# A nanobody against a cupin type-2 domain

Target, a cupin type-2 domain-containing protein from the Terrabacteria group: MILNSEAIKPFDFDGLSIRDFTATLNTSSSLAHIRVLPHTSHRRAWSKESDKYYYVISGQLQFVLDAVEYTLKAGDVCIVSQGHKFSYANTTETPVDLLLIHTPKFNIDAEIFDE

Starting nanobody (VHH): QVQLVESGGGLVQAGGSLRLSCAASGNIRRILWSGWYRQTPGSQRELVATINFGADTTAGNTNYVDSVKGRFTISGDNAKNTVYLQMSSLKPEDTAVYYCNLFILAGGGYGFENYWGQGTQVTVSS

Folding the sequences together gives this model.
Amino acid sequence: MILNSEAIKPFDFDGLSIRDFTATLNTSSSLAHIRVLPHTSHRRAWSKESDKYYYVISGQLQFVLDAVEYTLKAGDVCIVSQGHKFSYANTTETPVDLLLIHTPKFNIDAEIFDE
Amino acid sequence: QVQLVESGGGLVQAGGSLRLSCAASGNIRRILWSGWYRQTPGSQRELVATINFGADTTAGNTNYVDSVKGRFTISGDNAKNTVYLQMSSLKPEDTAVYYCNLFILAGGGYGFENYWGQGTQVTVSS
């Protein structure tokens, strides 16, 4: 199966632009692209069910995992294991592009966000 | 909650100097990025200077709009959670309301938060 990125309409999540390639598919894992504009962020969250794999396609991202801050650059990966709390932000002047994988597949009902 | 206090604006003669300060208080882990902006009536808010502490340096990486290069210096003191704009060789064209913007990592929840000051007037007389 081939999915063209132009056929997948992105949606907004707290100022993040997310293209979810697997939203309508019955797959064991999820795959999405995220664009993080300058000075936007993902609020602190965790998953009850899934491990998250954040791969930095381009740019530089500030990532907080279990209260520890990291600077990720293109080619780096952050693995957020099930139950571990994270947040991230683009502190630069250019967009950051991420690839995000969930395994098992993303389930919105398993996502917990700090208010 | 984080609170911003801007200070240092006022009236100054052309060729003079002012130092603007933007101090944050509250539950702050650190300042990650800051920008000074300025605005005149009828115009869009213009970026003046930026400082990025994401590279974990006390001096930070700085950028300036061409019209202020060599005259203005942005700096920060993370121990005081304060960012400064040193303005020298001021010109009447520098007359504006100056706004501080801070992008921070909050202490308690490790959330990323963005704050704006209320603005401080700078007036440069000829």

The site comprised target strands bearing His39, Ser41, Gln62, Val64, Glu69 and Ser87 through Ala89, with loop residues including Ala67, Thr91 and Glu93. Numbering runs sequentially along each chain and follows no antibody scheme.

All structures and shifts in binding were computed, not measured. Each mutant was made from, and compared with, the best design so far, called the parent.

## CDR3 and CDR1 on the strands

Phe112Leu changed a CDR3 ring that lay against target Ser41, Gln62, Val64, Ser87, Tyr88 and Ala89. The edit likely made the nanobody a looser binder than the parent, by prediction. Leucine could not be placed reliably; it may have been too small to cover this patch.

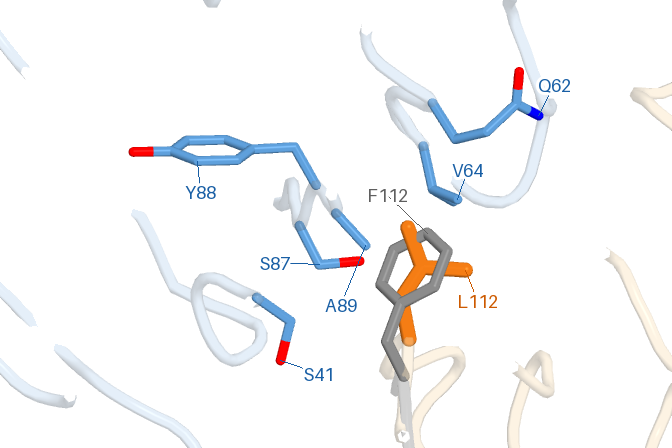
Phe112Leu, with the old side chain gray, the new one orange, and target residues including Gln62, Val64 and Tyr88 blue. Each close-up shows one of several predicted models, with close polar atoms joined by dashes; the discussion ignores those that don't recur across predictions.

Arg30Ile replaced a CDR1 arginine that formed a salt bridge with target Glu69. According to the prediction, this mutant bound worse than the parent. Its position on the target was uncertain, but losing the charge pair was a plausible cause.

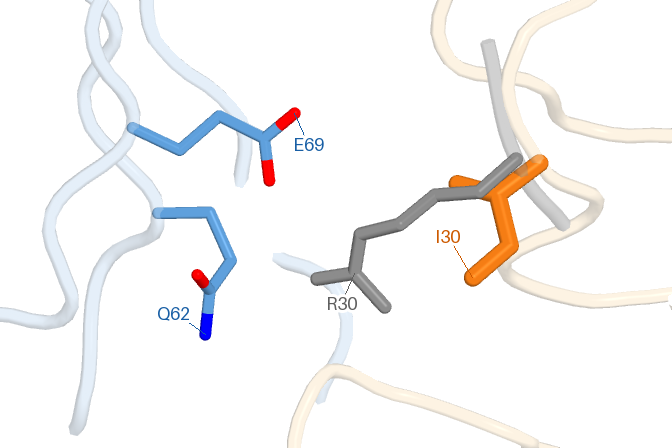
Arg30Ile beside target Gln62 and Glu69.

Phe112Gln put an amide in place of the ring spanning target Val64, Tyr88 and their neighbours. The mutant showed far poorer predicted binding. No dependable arrangement emerged, and a flexible polar chain presumably suited this partly nonpolar surface even less than leucine.

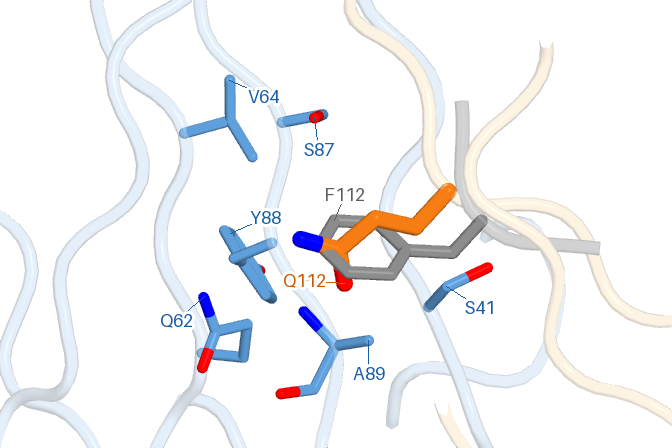
Phe112Gln among target Ser41, Gln62, Val64 and Ser87 through Ala89.

Tyr110Gly removed a CDR3 side chain resting on target Val64 and Ala67, at a position whose backbone hydrogen-bonded to target Ser87. The edit was predicted to make a tighter binder, and this mutant became the parent. Gly110 only grazed target Arg44, Val64 and Ser87, so contacts did not explain the gain. Glycine may have let this version of the loop settle more easily.

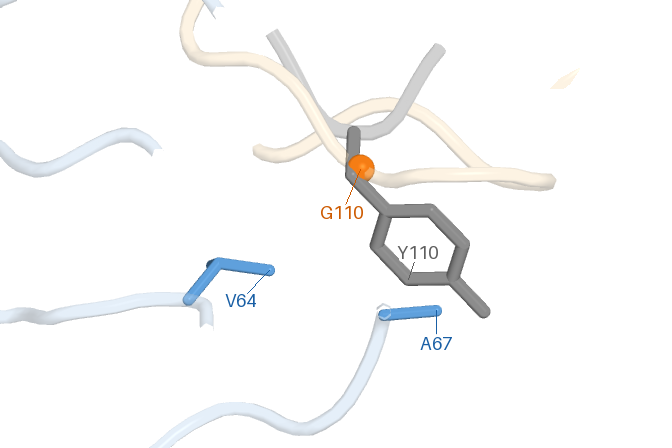
Tyr110Gly near target Val64 and Ala67.

## CDR2 and the neighbouring loops

Ala55Val enlarged a CDR2 residue that just brushed target Gln60, Gln62 and Thr71. In the prediction, the mutant bound about as well as the parent, which was retained. Valine leaned on target Thr71 while binder Leu105 left target Val64, perhaps an even trade.

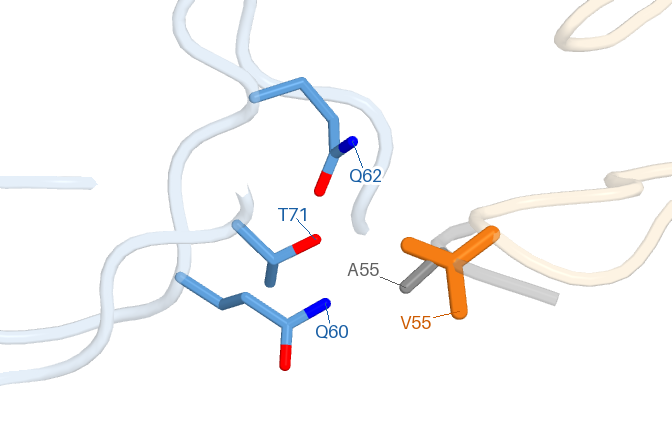
Ala55Val facing target Gln60, Gln62 and Thr71.

Leu32Ala+Ala55Val+Gly111Arg edited all three CDRs. Leu32 had rested on target Thr91, Ala55 had skimmed the patch around target Thr71, and Gly111 had scarcely reached target Ser87. The mutant showed better computed binding and became the parent.

Ala32 still met target Thr91, Val55 now lay against target Glu69, and Arg111 against target Arg44. Binder Leu105 lost its packing with target Val64, as did binder Phe112 with target Ser41 and Ser87. Ala55Val alone had been neutral, and no single edit could be credited.

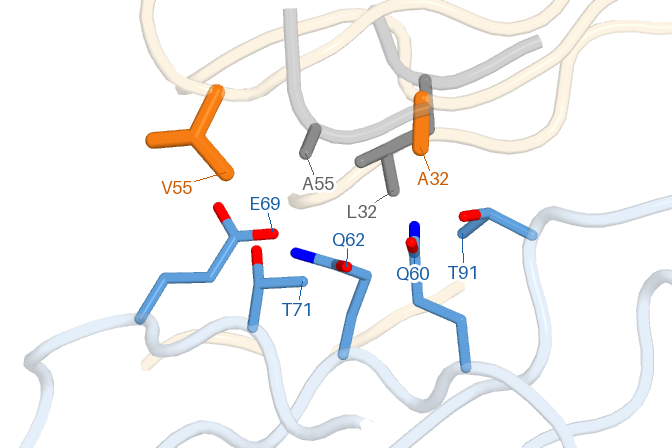
Ala55Val and Leu32Ala with target Gln60, Gln62, Glu69, Thr71 and Thr91.

## Along CDR3

Phe103Glu put a charge where a ring had contacted target His39, Ser41, Ala89 and Thr91. Relative to the parent, the edit was expected to make a far looser binder. The complex could not be modelled with confidence; burying a carboxylate against target Ala89 was probably costly.

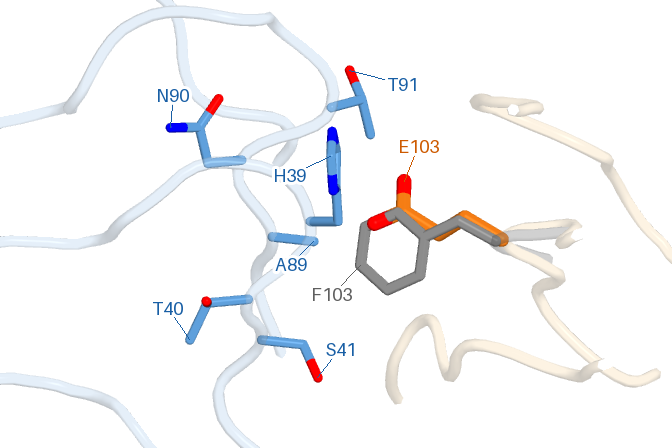
Phe103Glu, laid onto the parent's pose, near target His39, Ser41, Ala89 and Thr91.

Leu105His altered a side chain lying alongside target Glu69. According to the prediction, the mutant bound far worse than the parent. Histidine hydrogen-bonded to that glutamate, but binder Phe103 lost target Ser41 and binder Phe112 lost target Tyr88. The new bond apparently could not repay the disturbed packing.

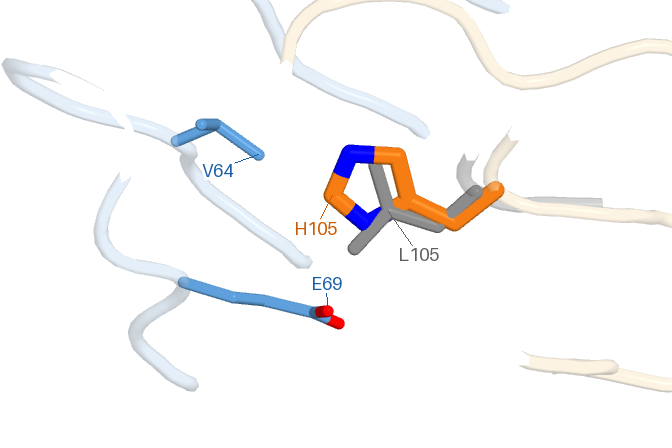
Leu105His beside target Val64 and Glu69.

Phe112Ile changed a residue that now touched target Gln62, Val64, Tyr88 and Ala89, with its backbone hydrogen-bonded to target Ser41. The mutant showed much poorer predicted binding, and no trustworthy placement. Together with leucine and glutamine, this suggested that the patch needed a broad, flat ring and that hydrophobicity alone was insufficient.

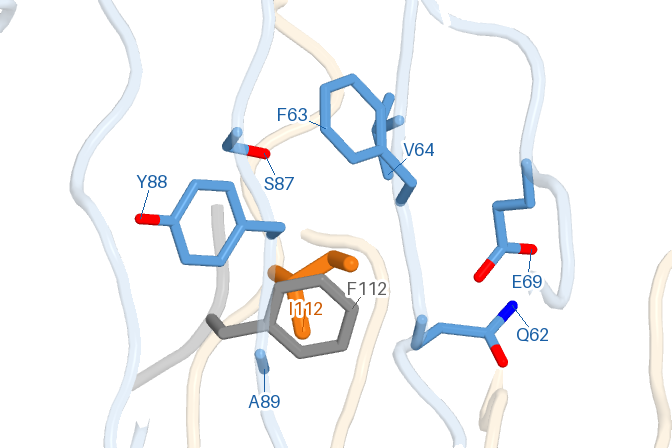
Phe112Ile among target residues including Gln62, Val64, Tyr88 and Ala89.

Gly110Tyr restored tyrosine where the glycine backbone hydrogen-bonded to target Ser87. As modelled, the edit left binding neither clearly tighter nor looser, and glycine stayed. Tyrosine kept the bond and met target Arg44, while binder Arg111 reached target Arg43. Binder Phe112 gained target Thr91 but lost target Val64 and Tyr88. These shifts may have cancelled, and glycine's earlier advantage seemed to depend on the surrounding sequence.

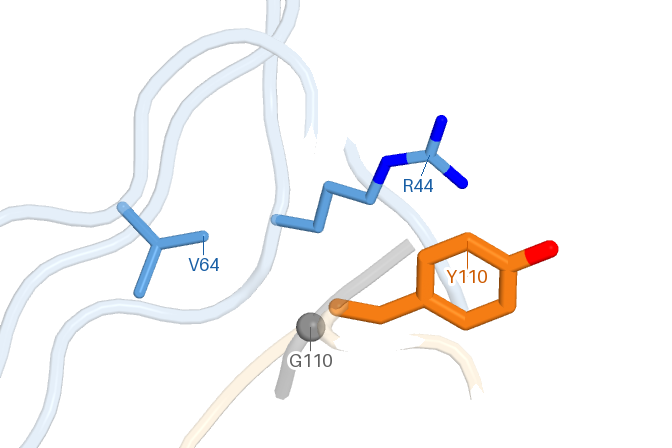
Gly110Tyr near target Arg44 and Val64.

## CDR1 and CDR3 around target His39 and Glu69

Trp33Phe shrank a CDR1 ring that both pressed against and hydrogen-bonded to target His39 and Glu93. The prediction had this mutant binding much like the parent, so tryptophan was kept. Phenylalanine retained only the packing with target His39, suggesting that a hydrophobic ring mattered more than the hydrogen bonds.

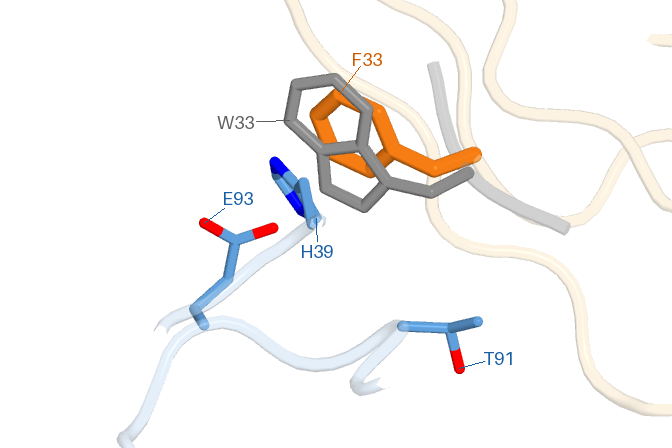
Trp33Phe with target His39, Thr91 and Glu93.

Arg30Leu exchanged the salt-bridge partner of target Glu69 for a nonpolar residue. The mutant showed far poorer computed binding, and its docking was unresolved. As with isoleucine, the missing positive charge was the likely reason.

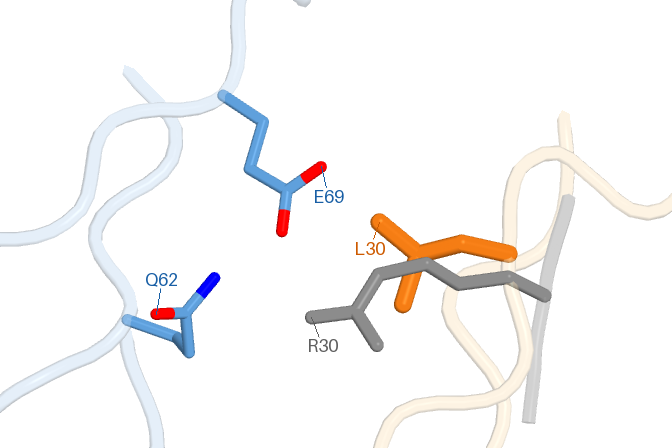
Arg30Leu beside target Gln62 and Glu69.

Arg29Leu+Phe103Asn+Gly109Arg spanned CDR1 and CDR3. Arg29 had hydrogen-bonded to the backbone of target Ala67, Phe103 had covered the patch around target His39 and Ala89, and Gly109 had lightly touched target Arg44, Val64 and Ala67. Together the edits were predicted to make a much looser binder. No reliable geometry was obtained. A polar residue at binder position 103 was a reasonable suspect, given the glutamate mutant, but the effects could not be separated.

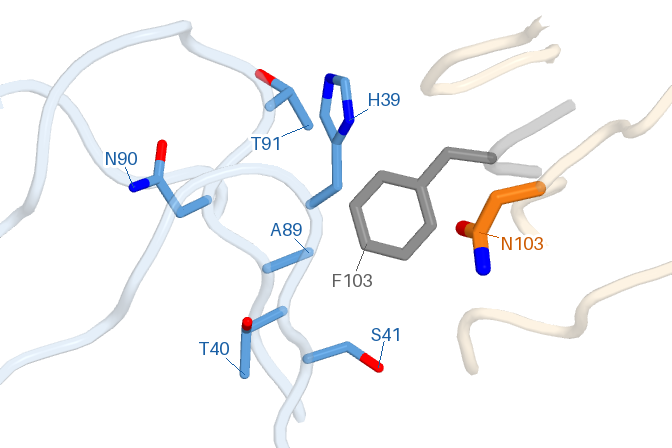
Phe103Asn near target His39, Ser41, Ala89 and Thr91.

Phe103Leu put an aliphatic chain in place of the ring on target His39, Ser41, Ala89 and Thr91. According to the prediction, this mutant bound better than the parent, which it replaced.

Leucine kept target His39 and Ala89. Binder Trp33 gained target Thr91, and binder Thr50 in CDR2 gained packing and a hydrogen bond with target Glu93. Binder Ala32 left target Thr91, and binder Gly110 lost its bond to target Ser87. A smaller, still nonpolar residue may have allowed its neighbours to seat better against the target loop.

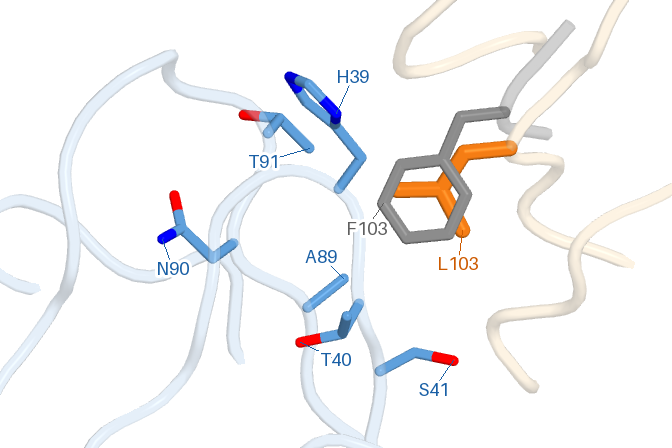
Phe103Leu with target His39 through Ser41 and Ala89 through Thr91.

## CDR1 and the target loops

Arg29Trp replaced the arginine hydrogen-bonded to the backbone of target Ala67. The mutant showed essentially unchanged predicted binding and was not carried forward. Tryptophan rested against the same alanine, so packing may have compensated for the bond.

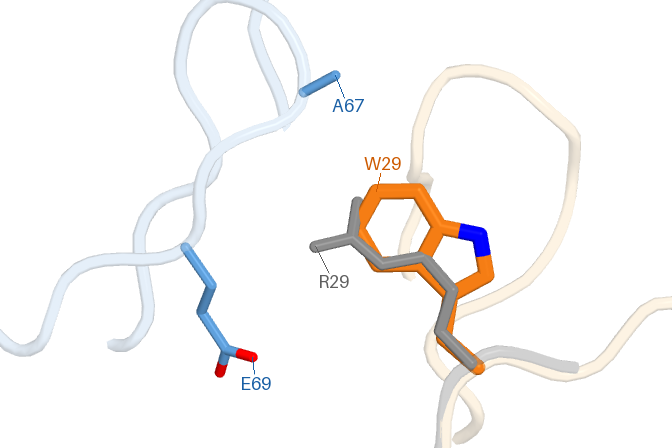
Arg29Trp beside target Ala67 and Glu69.

Trp33His changed the ring that now lay on target His39 and Thr91 and hydrogen-bonded to target Glu93. The edit was expected to make a looser binder than the parent. Histidine kept those contacts, though with a smaller, more polar ring. The backbone bond to target Ser87 was lost at binder Phe112 and regained at binder Gly110, and binder Arg111 brought its charge close to target Arg44. Reduced hydrophobic surface and charge repulsion may both have contributed.

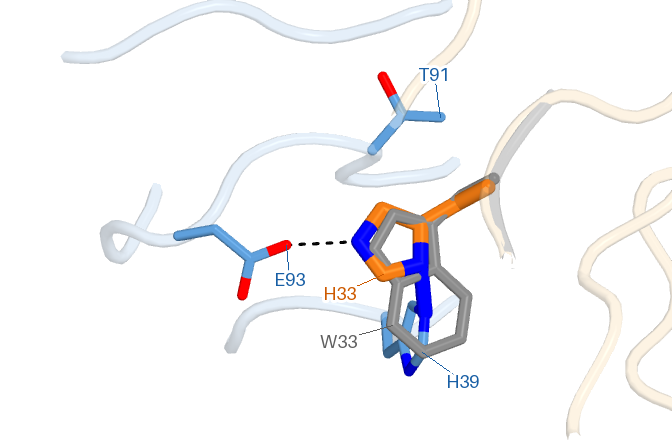
Trp33His near target His39, Thr91 and Glu93.

Trp33Thr removed the same ring from target His39, Thr91 and Glu93. By prediction, the mutant bound worse than the parent. Threonine touched target His39 and hydrogen-bonded to the backbone of target Thr91, while binder Thr50 also reached target His39. These contacts apparently could not replace a hydrophobic ring.

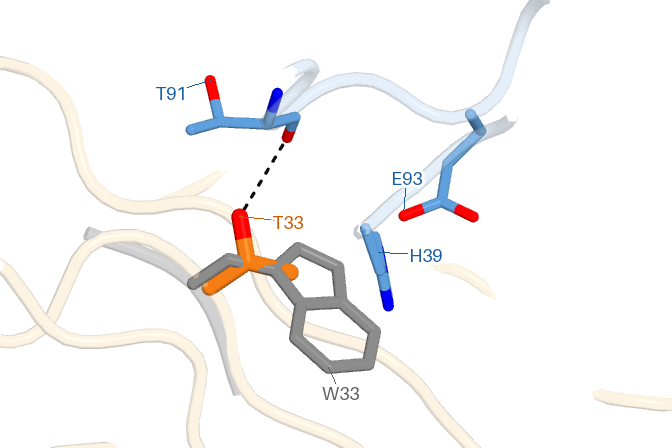
Trp33Thr among target His39, Thr91 and Glu93.

## The whole interface

The best design carried Leu32Ala+Ala55Val+Phe103Leu+Tyr110Gly+Gly111Arg. It was predicted to bind far better than the starting nanobody, through a confidently modelled interface.

Final sequence: QVQLVESGGGLVQAGGSLRLSCAASGNIRRIAWSGWYRQTPGSQRELVATINFGVDTTAGNTNYVDSVKGRFTISGDNAKNTVYLQMSSLKPEDTAVYYCNLLILAGGGGRFENYWGQGTQVTVSS

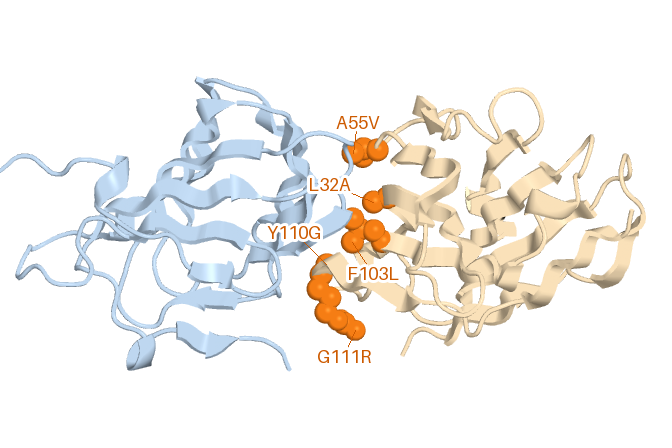
The final complex, with the target pale blue, the binder pale orange, and side chains that differ from the start as orange spheres.

The predictions favored a nonpolar CDR3 face on the target's strands. That meant phenylalanine at binder position 112, over target Gln62, Val64 and Ser87 through Ala89, with binder Leu103 against target His39 and Ala89, and binder Leu105 against target Val64 and Glu69. In CDR1 they favored Arg30, paired with target Glu69, and tryptophan or phenylalanine at position 33, against target His39.

Binder Thr50 and Asn52 added hydrogen bonds to target Glu93 and the backbone of target Thr91, respectively, though neither position was edited. Binder positions 29, 55 and 110 appeared more tolerant, with glycine at 110 matching or beating tyrosine.

The predictions argued against removing the charge at binder position 30, placing polar residues at 103 or 105, using smaller polar residues at 33, or giving up the ring at 112.